The target is the PTS IIA-like nitrogen-regulatory protein PtsN from Pacificimonas.

Target sequence: MGGTREMRGVSPEALLCEGCVLARLQVADSRGLMARLAEPLSRSSGFAAPLIAERLIERERVGTTALGGGTAIPHARLPGLRARTTVFATLARPLDMAALDGEPVDAVFGLISPEDAGADHLKALAAISRFFRDKDLLRRLRGADSNDALLALLCHAGWSEAA

Starting minibinder sequence: DDDDDDDEEERMEFIIETMALIDIMIARARRGGGRPRRGIRSAFRALIRLYRAFLKSSSPEERERIKRRLDDLYRALQ

Predicted complex (target, then binder):
């Protein structure tokens, strides 16, 4: 991705907040992944982590949220949630999430949205899809060994939120 | 190299649109719009089959045919 927008250094802030990145997350299965993602989502949203994890698991059971290329967007809608909340994580070992291209997942962008979000939910999914298309950024994110390194890469990337 | 990037971009866009369609179907089922839960699972399996066929497709004609079947599935679930 050579053509980074020349003026915008701000992008992940619209999709991510401080404390919403997890580098080298260790999980044994999809259920464990959702429980770990639910922790920062709980802190940001005020909803109980077990409820968030349950909704993420329920959505994943309807059909995989793996996008291919080792990426996934675990997501769910929560009644009563006022604003979308996100988390980004890389996994220490790739996890089989039944991706349609057969590739195990090692980078996830988690999302919870208000039940009545409508277009905002779709816009968030689309923005995350565009985020995962930046192969150079993804490679560097996969190489980050700490939450601080991961966050710094996300903040520096010039990635557009205008999705 | 270029072919792989374009194919991956196209696949990801297809997956996102498919997920959004699934989310819409779940929302409709919750509103009691008369759509059975079994219909949602069948629709998802059909979407998975269409997605895998899309990934294996090497021709624009085949890809367009698959997209048309996705449109038919969406209309059938209205």
């Amino acid at each position: 991705m050579g053509g980074t927008r020349e003026m915008r250094g701000v992008s992940p802030e619209a999709l991510l907040c401080e404390g919403c990145v997890l580098a080298r997350l260790q999980v044994a299965d999809s259920r464990g992944l959702m429980a770990r993602l639910a922790e920062p989502l709980s802190r940001s949203s005020g909803f109980a982590a077990p409820l968030i994890a349950e909704r993420l698991i329920e959505r994943e059971r309807v059909g995989t949220t793996a996008l291919g290329g080792g990426t996934a967007i675990p997501h769910a809608r929560l009644p009563g949630l006022r604003a979308r909340t996100t988390v980004f994580a890389t996994l220490a070992r790739p996890l089989d999430m039944a991706a349609l291209d057969g590739e195990p997942v090692d980078a996830v962008f988690g999302l919870i949205s208000p039940e009545d979000a409508g277009a905002d939910h779709l816009k968030a999914l689309a923005a995350i899809s565009r985020f995962f298309r930046d192969k150079d950024l993804l490679r560097r994110l996969r190489g980050a060994d700490s939450n601080d390194a991961l966050l710094a890469l996300l903040c520096h990337a010039g990635w557009s939120e205008a999705a | 190299d270029d072919d792989d990037d374009d194919d991956e971009e196209e696949r990801m866009e297809f997956i996102i649109e498919t997920m959004a369609l699934i989310d819409i179907m779940i929302a409709r089922a919750r509103r009691g719009g008369g759509r059975p839960r079994r219909g949602i699972r069948s629709a998802f399996r059909a979407l998975i089959r269409l997605y895998r066929a899309f990934l294996k497709s090497s021709s624009p004609e085949e890809r367009e045919r698959i997209k048309r079947r996705l449109d038919d599935l969406y209309r059938a679930l209205q």

Every structure and outcome below was computed, and nothing was measured in a laboratory.

## Mutant 1: A29I and L55K

With A29I in the binder's first helix and L55K in its second, computed binding went up. Position 29 made no lasting contact before or after. The new K55 lay against the target's loop residue L100, which leucine had not steadily reached, probably using the hydrocarbon part of its long side chain. Binder R11 also met L100, while binder F44 lost target G63. The effects of the two mutations could not be separated, and both entered the working design.

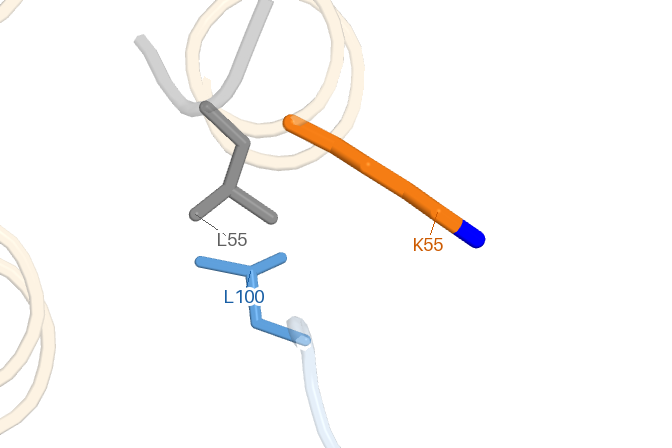
L55K beside target L100, with the old binder laid onto the new pose, the old side chain gray, the new one orange and the target's residues blue. The close-ups each come from a single predicted structure, whose polar contacts are dashed; a bond that most other predictions lack is treated as absent in the text.

## Mutant 2: R31Y

R31Y, in the first helix, came out behind in the prediction. The arginine had had no stable partner, whereas tyrosine hydrogen-bonded to target R55 and rested against P79 and E115. Binder A20 and D23 gained contacts too, but M12, I22 and K55 lost theirs with target R133, V62 and L100, respectively. The new interactions may have cost more elsewhere than they supplied, and R31 stayed.

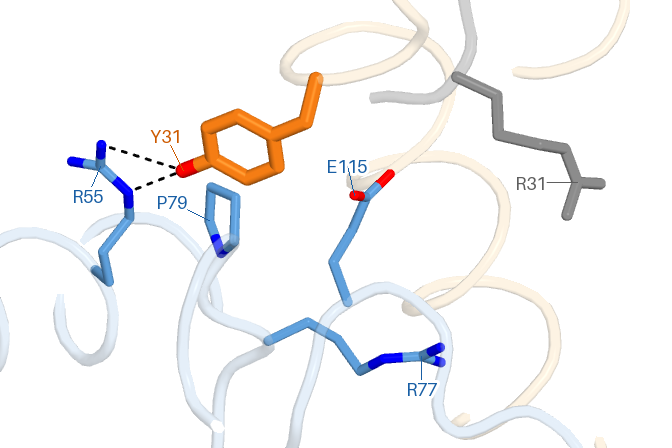
R31Y with target R55, R77, P79 and E115, the old binder laid onto the new pose.

## Mutant 3: R30Q

Predicted binding was reduced by R30Q, one residue earlier in that helix. Binder R30 had sat near the like charge of target R55, but had also formed a salt bridge with E115. Neutral glutamine only grazed E115, and binder R11 and I22 lost contact with target L100 and R59. The salt bridge was plausibly worth more than relief from the repulsion, and the arginine was retained.

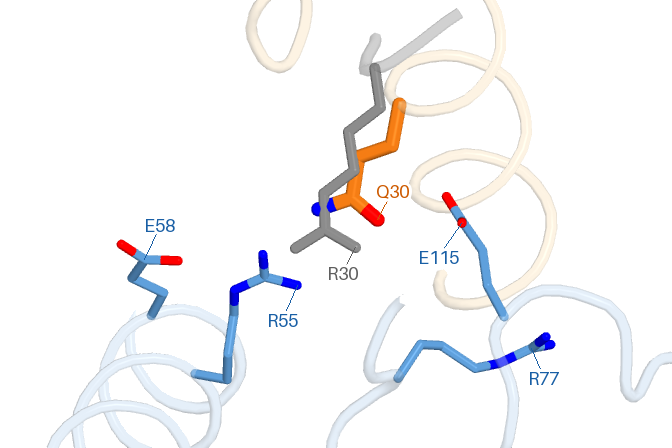
R30Q with target R55, E58, R77 and E115.

## Mutant 4: I16P and D23W

Together, I16P and D23W were predicted to weaken binding greatly. In the first helix, I16 had nestled against target L67, L125 and S129, while D23 had formed a salt bridge with R59 and hydrogen bonds with H75 and H121. The mutant could not be placed reliably on the target, so its contacts were unknown. Proline disrupts helical hydrogen bonding, and bulky tryptophan cannot replace a carboxylate. Either could have been responsible, and neither was kept.

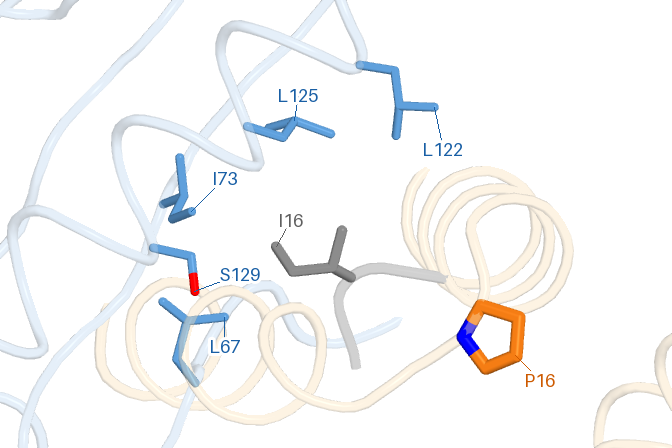
I16P laid onto the earlier design's pose, with target L67, I73, L122, L125 and S129.

## Mutant 5: Y51M

Y51M, in the second helix, improved predicted binding. Tyrosine had pressed against target L100, whereas methionine only brushed it, so added contact did not explain the gain. A flexible, nonpolar side chain may have fitted beside this loop more easily than a rigid ring. M51 joined the working design.

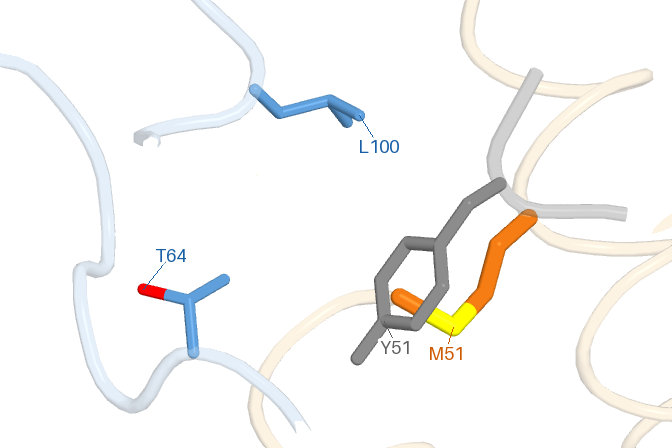
Y51M with target T64 and L100.

## Mutant 6: I16S and I22W

Computed binding went down when the first helix received I16S and I22W. Small, polar serine only skimmed target L67, L125, A126 and S129, where isoleucine had fitted closely against all but A126. Tryptophan at 22 kept target V62 but lost R59, and binder R30 lost its contact with R55 and a salt bridge with E58. Poorer cover of the two leucines was a plausible cause, though the tryptophan could also have contributed. The pair was dropped.

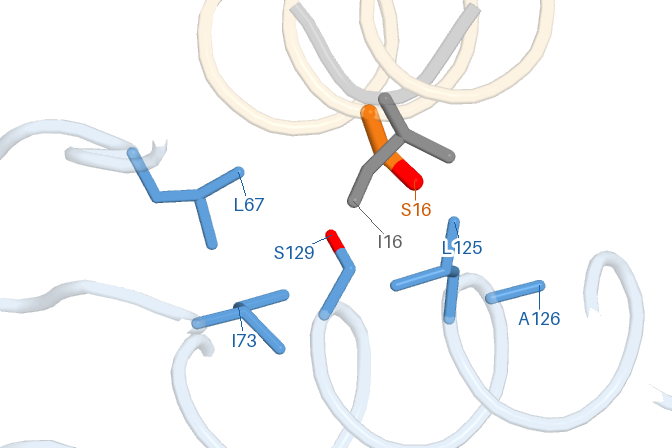
I16S with target L67, I73, L125, A126 and S129.

## Mutant 7: F54Y

F54Y, in the second helix, was predicted to weaken binding. Phenylalanine had made only glancing contact with target L100, and tyrosine made no persistent contact at all. So small a change at the interface explained little, although the added hydroxyl might have been awkward in nonpolar surroundings. F54 remained.

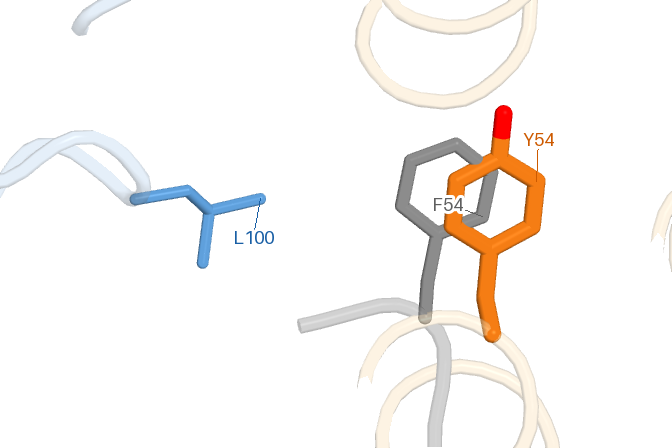
F54Y beside target L100.

## Mutant 8: I15V

The first-helix mutation I15V came out ahead in the prediction. Valine, one carbon smaller, preserved isoleucine's contacts with target L67 and L100. Binder F14 now reached L100 and D23 settled against H75, while R30 lost its contact with R55. Trimming the side chain may have let the helix sit more snugly while keeping a hydrophobic group against both leucines. V15 was carried forward.

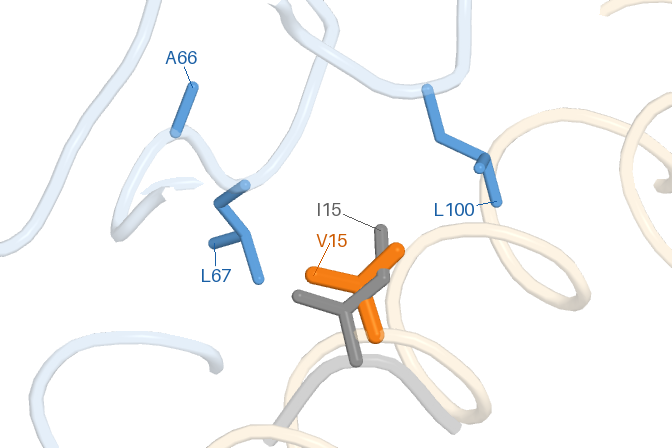
I15V with target A66, L67 and L100.

## Mutant 9: M19N

With M19N, midway along the first helix, predicted binding was essentially unchanged. Methionine had lain against target T65, L67 and H75. Asparagine kept H75 and hydrogen-bonded to R59 and the backbone of T64. Polar bonds apparently made up for the lost nonpolar contact, suggesting that this site accepted either chemistry. The working design kept M19.

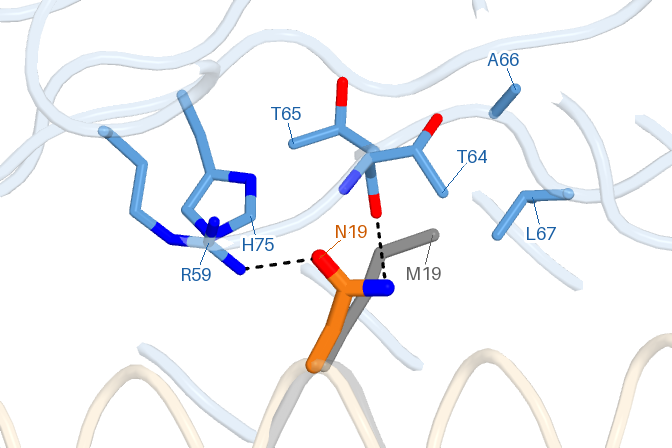
M19N with target R59, T64, T65, A66, L67 and H75.

## Mutant 10: F54L

Computed binding fell sharply with F54L in the second helix. Leucine actually made firmer contact with target L100 than phenylalanine had, but binder F14 lost L100 and R11 lost its close contact with D101. Taken with F54Y, this suggested that phenylalanine mattered indirectly, perhaps by supporting the first-helix residues facing that loop. F54 was again retained.

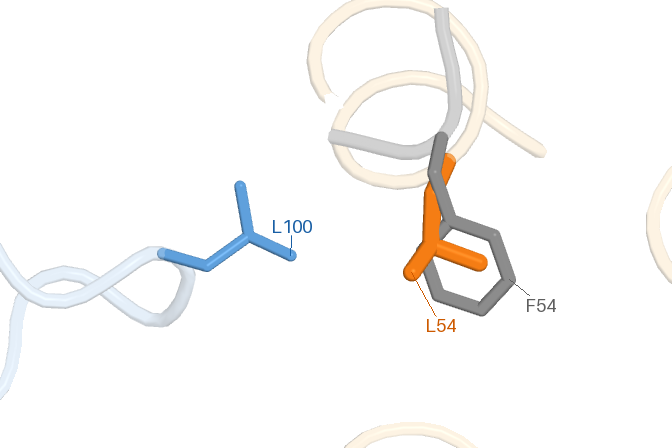
F54L beside target L100.

## Mutant 11: G39R

G39R, in the second helix, left predicted binding about where it had been. Neither glycine nor arginine engaged the target steadily, so the added charge presumably had no partner within reach. The mutation was not adopted.

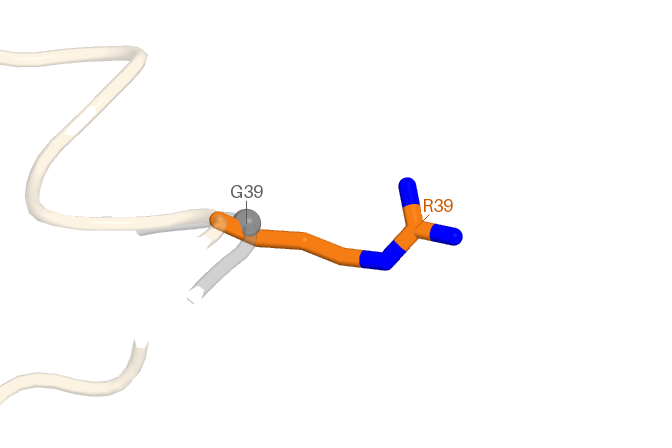
G39R, with no target residue close enough to be drawn.

## Mutant 12: D1S, M12I and A20G

The combination of D1S, M12I and A20G came out behind in the prediction. Position 1, at the binder's N-terminus, had no regular contact in either form. In the first helix, isoleucine at 12 met target L67 as methionine had, and glycine at 20 grazed L122 as alanine had. These contacts did not account for the decline or single out a mutation, and the working design stayed as it was.

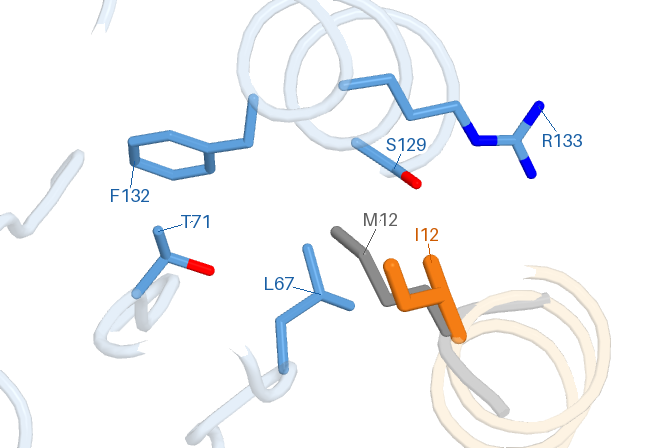
M12I with target L67, T71, S129, F132 and R133.

## Mutant 13: I16T, M19Y and I26V

Three first-helix mutations, I16T, M19Y and I26V, made no clear difference to computed binding. Threonine traded isoleucine's nonpolar contacts for a hydrogen bond to target S129. Tyrosine kept methionine's partners, hydrogen-bonded to the T65 backbone and reached L125, perhaps covering what position 16 had vacated. Position 26 shifted from target V62 to R59.

Elsewhere, binder D23 moved its salt bridge from R59 to R77 and lost H75, while M12 and I22 gained target F132 and G63. Gains and losses seemed to cancel, and none of the mutations was kept.

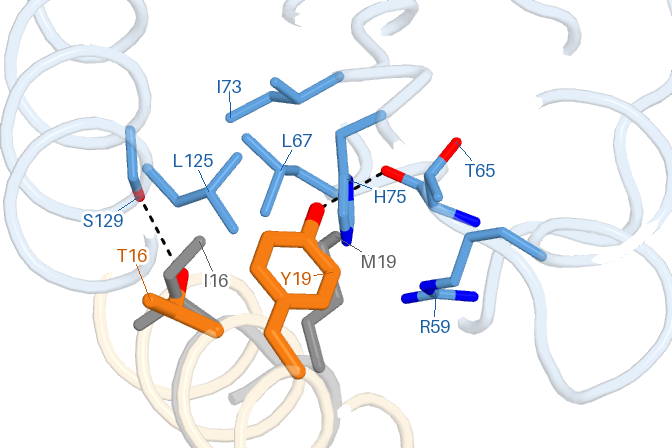
M19Y and I16T with target R59, T65, L67, I73, H75, L125 and S129.

## Mutant 14: F14M, M19Y and K55V

Predicted binding held roughly level with F14M and M19Y in the first helix and K55V in the second. The pose shifted, and methionine at 14 lost phenylalanine's contact with target L100. Tyrosine at 19 hydrogen-bonded to the T64 backbone and kept T65 and H75, but not L67. Valine at 55 met D101 as well as L100.

Binder R11 no longer rested on L100 and D101, and V15 left L67, while E9 gained a salt bridge with target R133 and I48 reached G63. This looked like a different but comparable fit, and it was not taken forward.

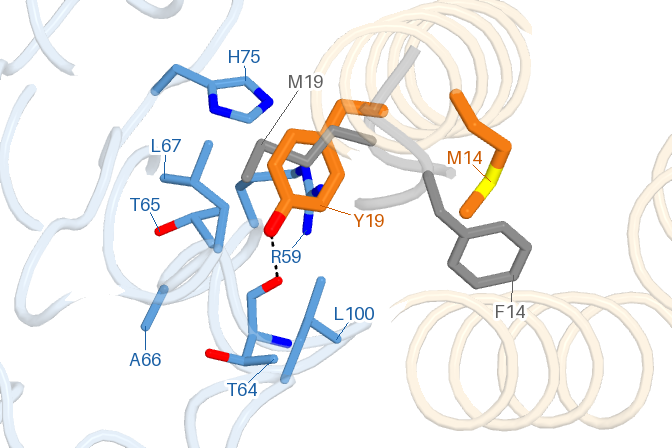
M19Y and F14M with target R59, T64, T65, A66, L67, H75 and L100.

## Mutant 15: I16V, A20G and I48L

I16V and A20G in the first helix, with I48L in the second, were predicted to strengthen binding. Valine gave up target L67 but held L125 and S129. Glycine lightly touched L125 in addition to alanine's partner L122, and position 48 had no lasting contact either way. Binder E9 and E13 both came to lie against target R133.

Smaller side chains may have allowed a closer approach to the target's helical surface. However, A20G had also appeared in mutant 12, which came out behind, and no mutation here was tested alone. All three entered the working design.

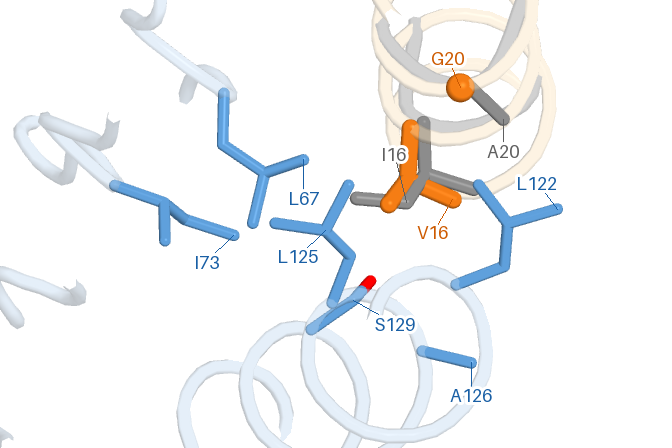
I16V and A20G with target L67, I73, L122, L125, A126 and S129.

## Mutant 16: E8D

After E8D, near the start of the first helix, computed binding was much the same. Aspartate preserved glutamate's salt bridge with target K135, probably because the flexible lysine could reach either acid. E8 stayed.

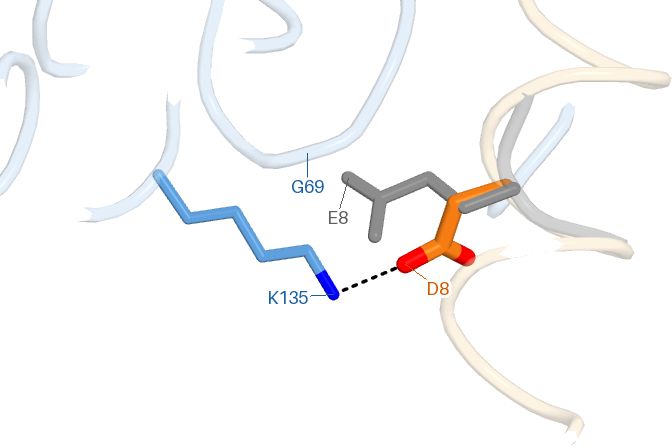
E8D with target G69 and K135.

## What the target wants from a binder

Mutant 15 was the best design overall, carrying I15V, I16V, A20G, A29I, I48L, Y51M and L55K. Its modelled interface was confident, and its predicted binding was far better than that of the starting design.

Final sequence: DDDDDDDEEERMEFVVETMGLIDIMIARIRRGGGRPRRGIRSAFRALLRLMRAFKKSSSPEERERIKRRLDDLYRALQ

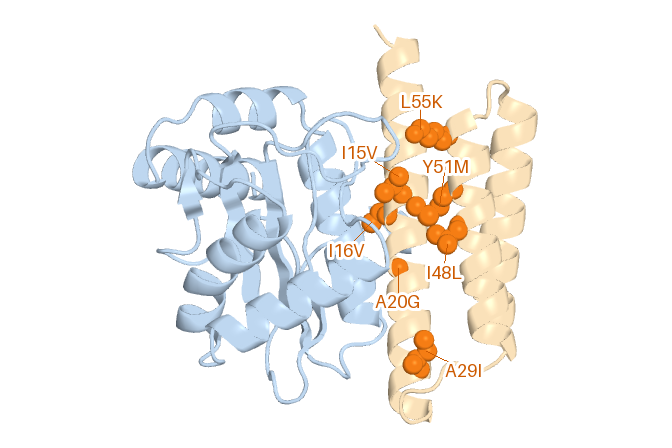
The final complex, with the target pale blue, the binder pale orange and the side chains that differ from the start as orange spheres.

The binder's first helix carried most of the interface. The predictions favored compact hydrophobic residues at its center, with V15 against target L67 and L100 and V16 against L125 and S129. Binder M12 and M19 also covered L67, while I22, I26 and F44 gathered around target V62. Position 19 tolerated polar side chains that found hydrogen bonds.

Around this center, the favored designs matched the target's charges. Binder D5 and E8 paired with target K135, E9 and E13 with R133, and R11 with D101. Binder D23 paired with R59 and hydrogen-bonded to H75 and H121, and position 30 did better with arginine, near E115, than with glutamine. Beside target L100, the best design placed F14 and K55, with methionine preferred over tyrosine at 51 and phenylalanine over both replacements at 54.

The predictions argued against replacing binder F54 or R30 and against tyrosine at 31. They also disfavored proline or serine at 16 and tryptophan at 22 or 23, though these were tested only in pairs. Overall, they favored modest nonpolar side chains and well-placed charges over new contacts that displaced existing ones.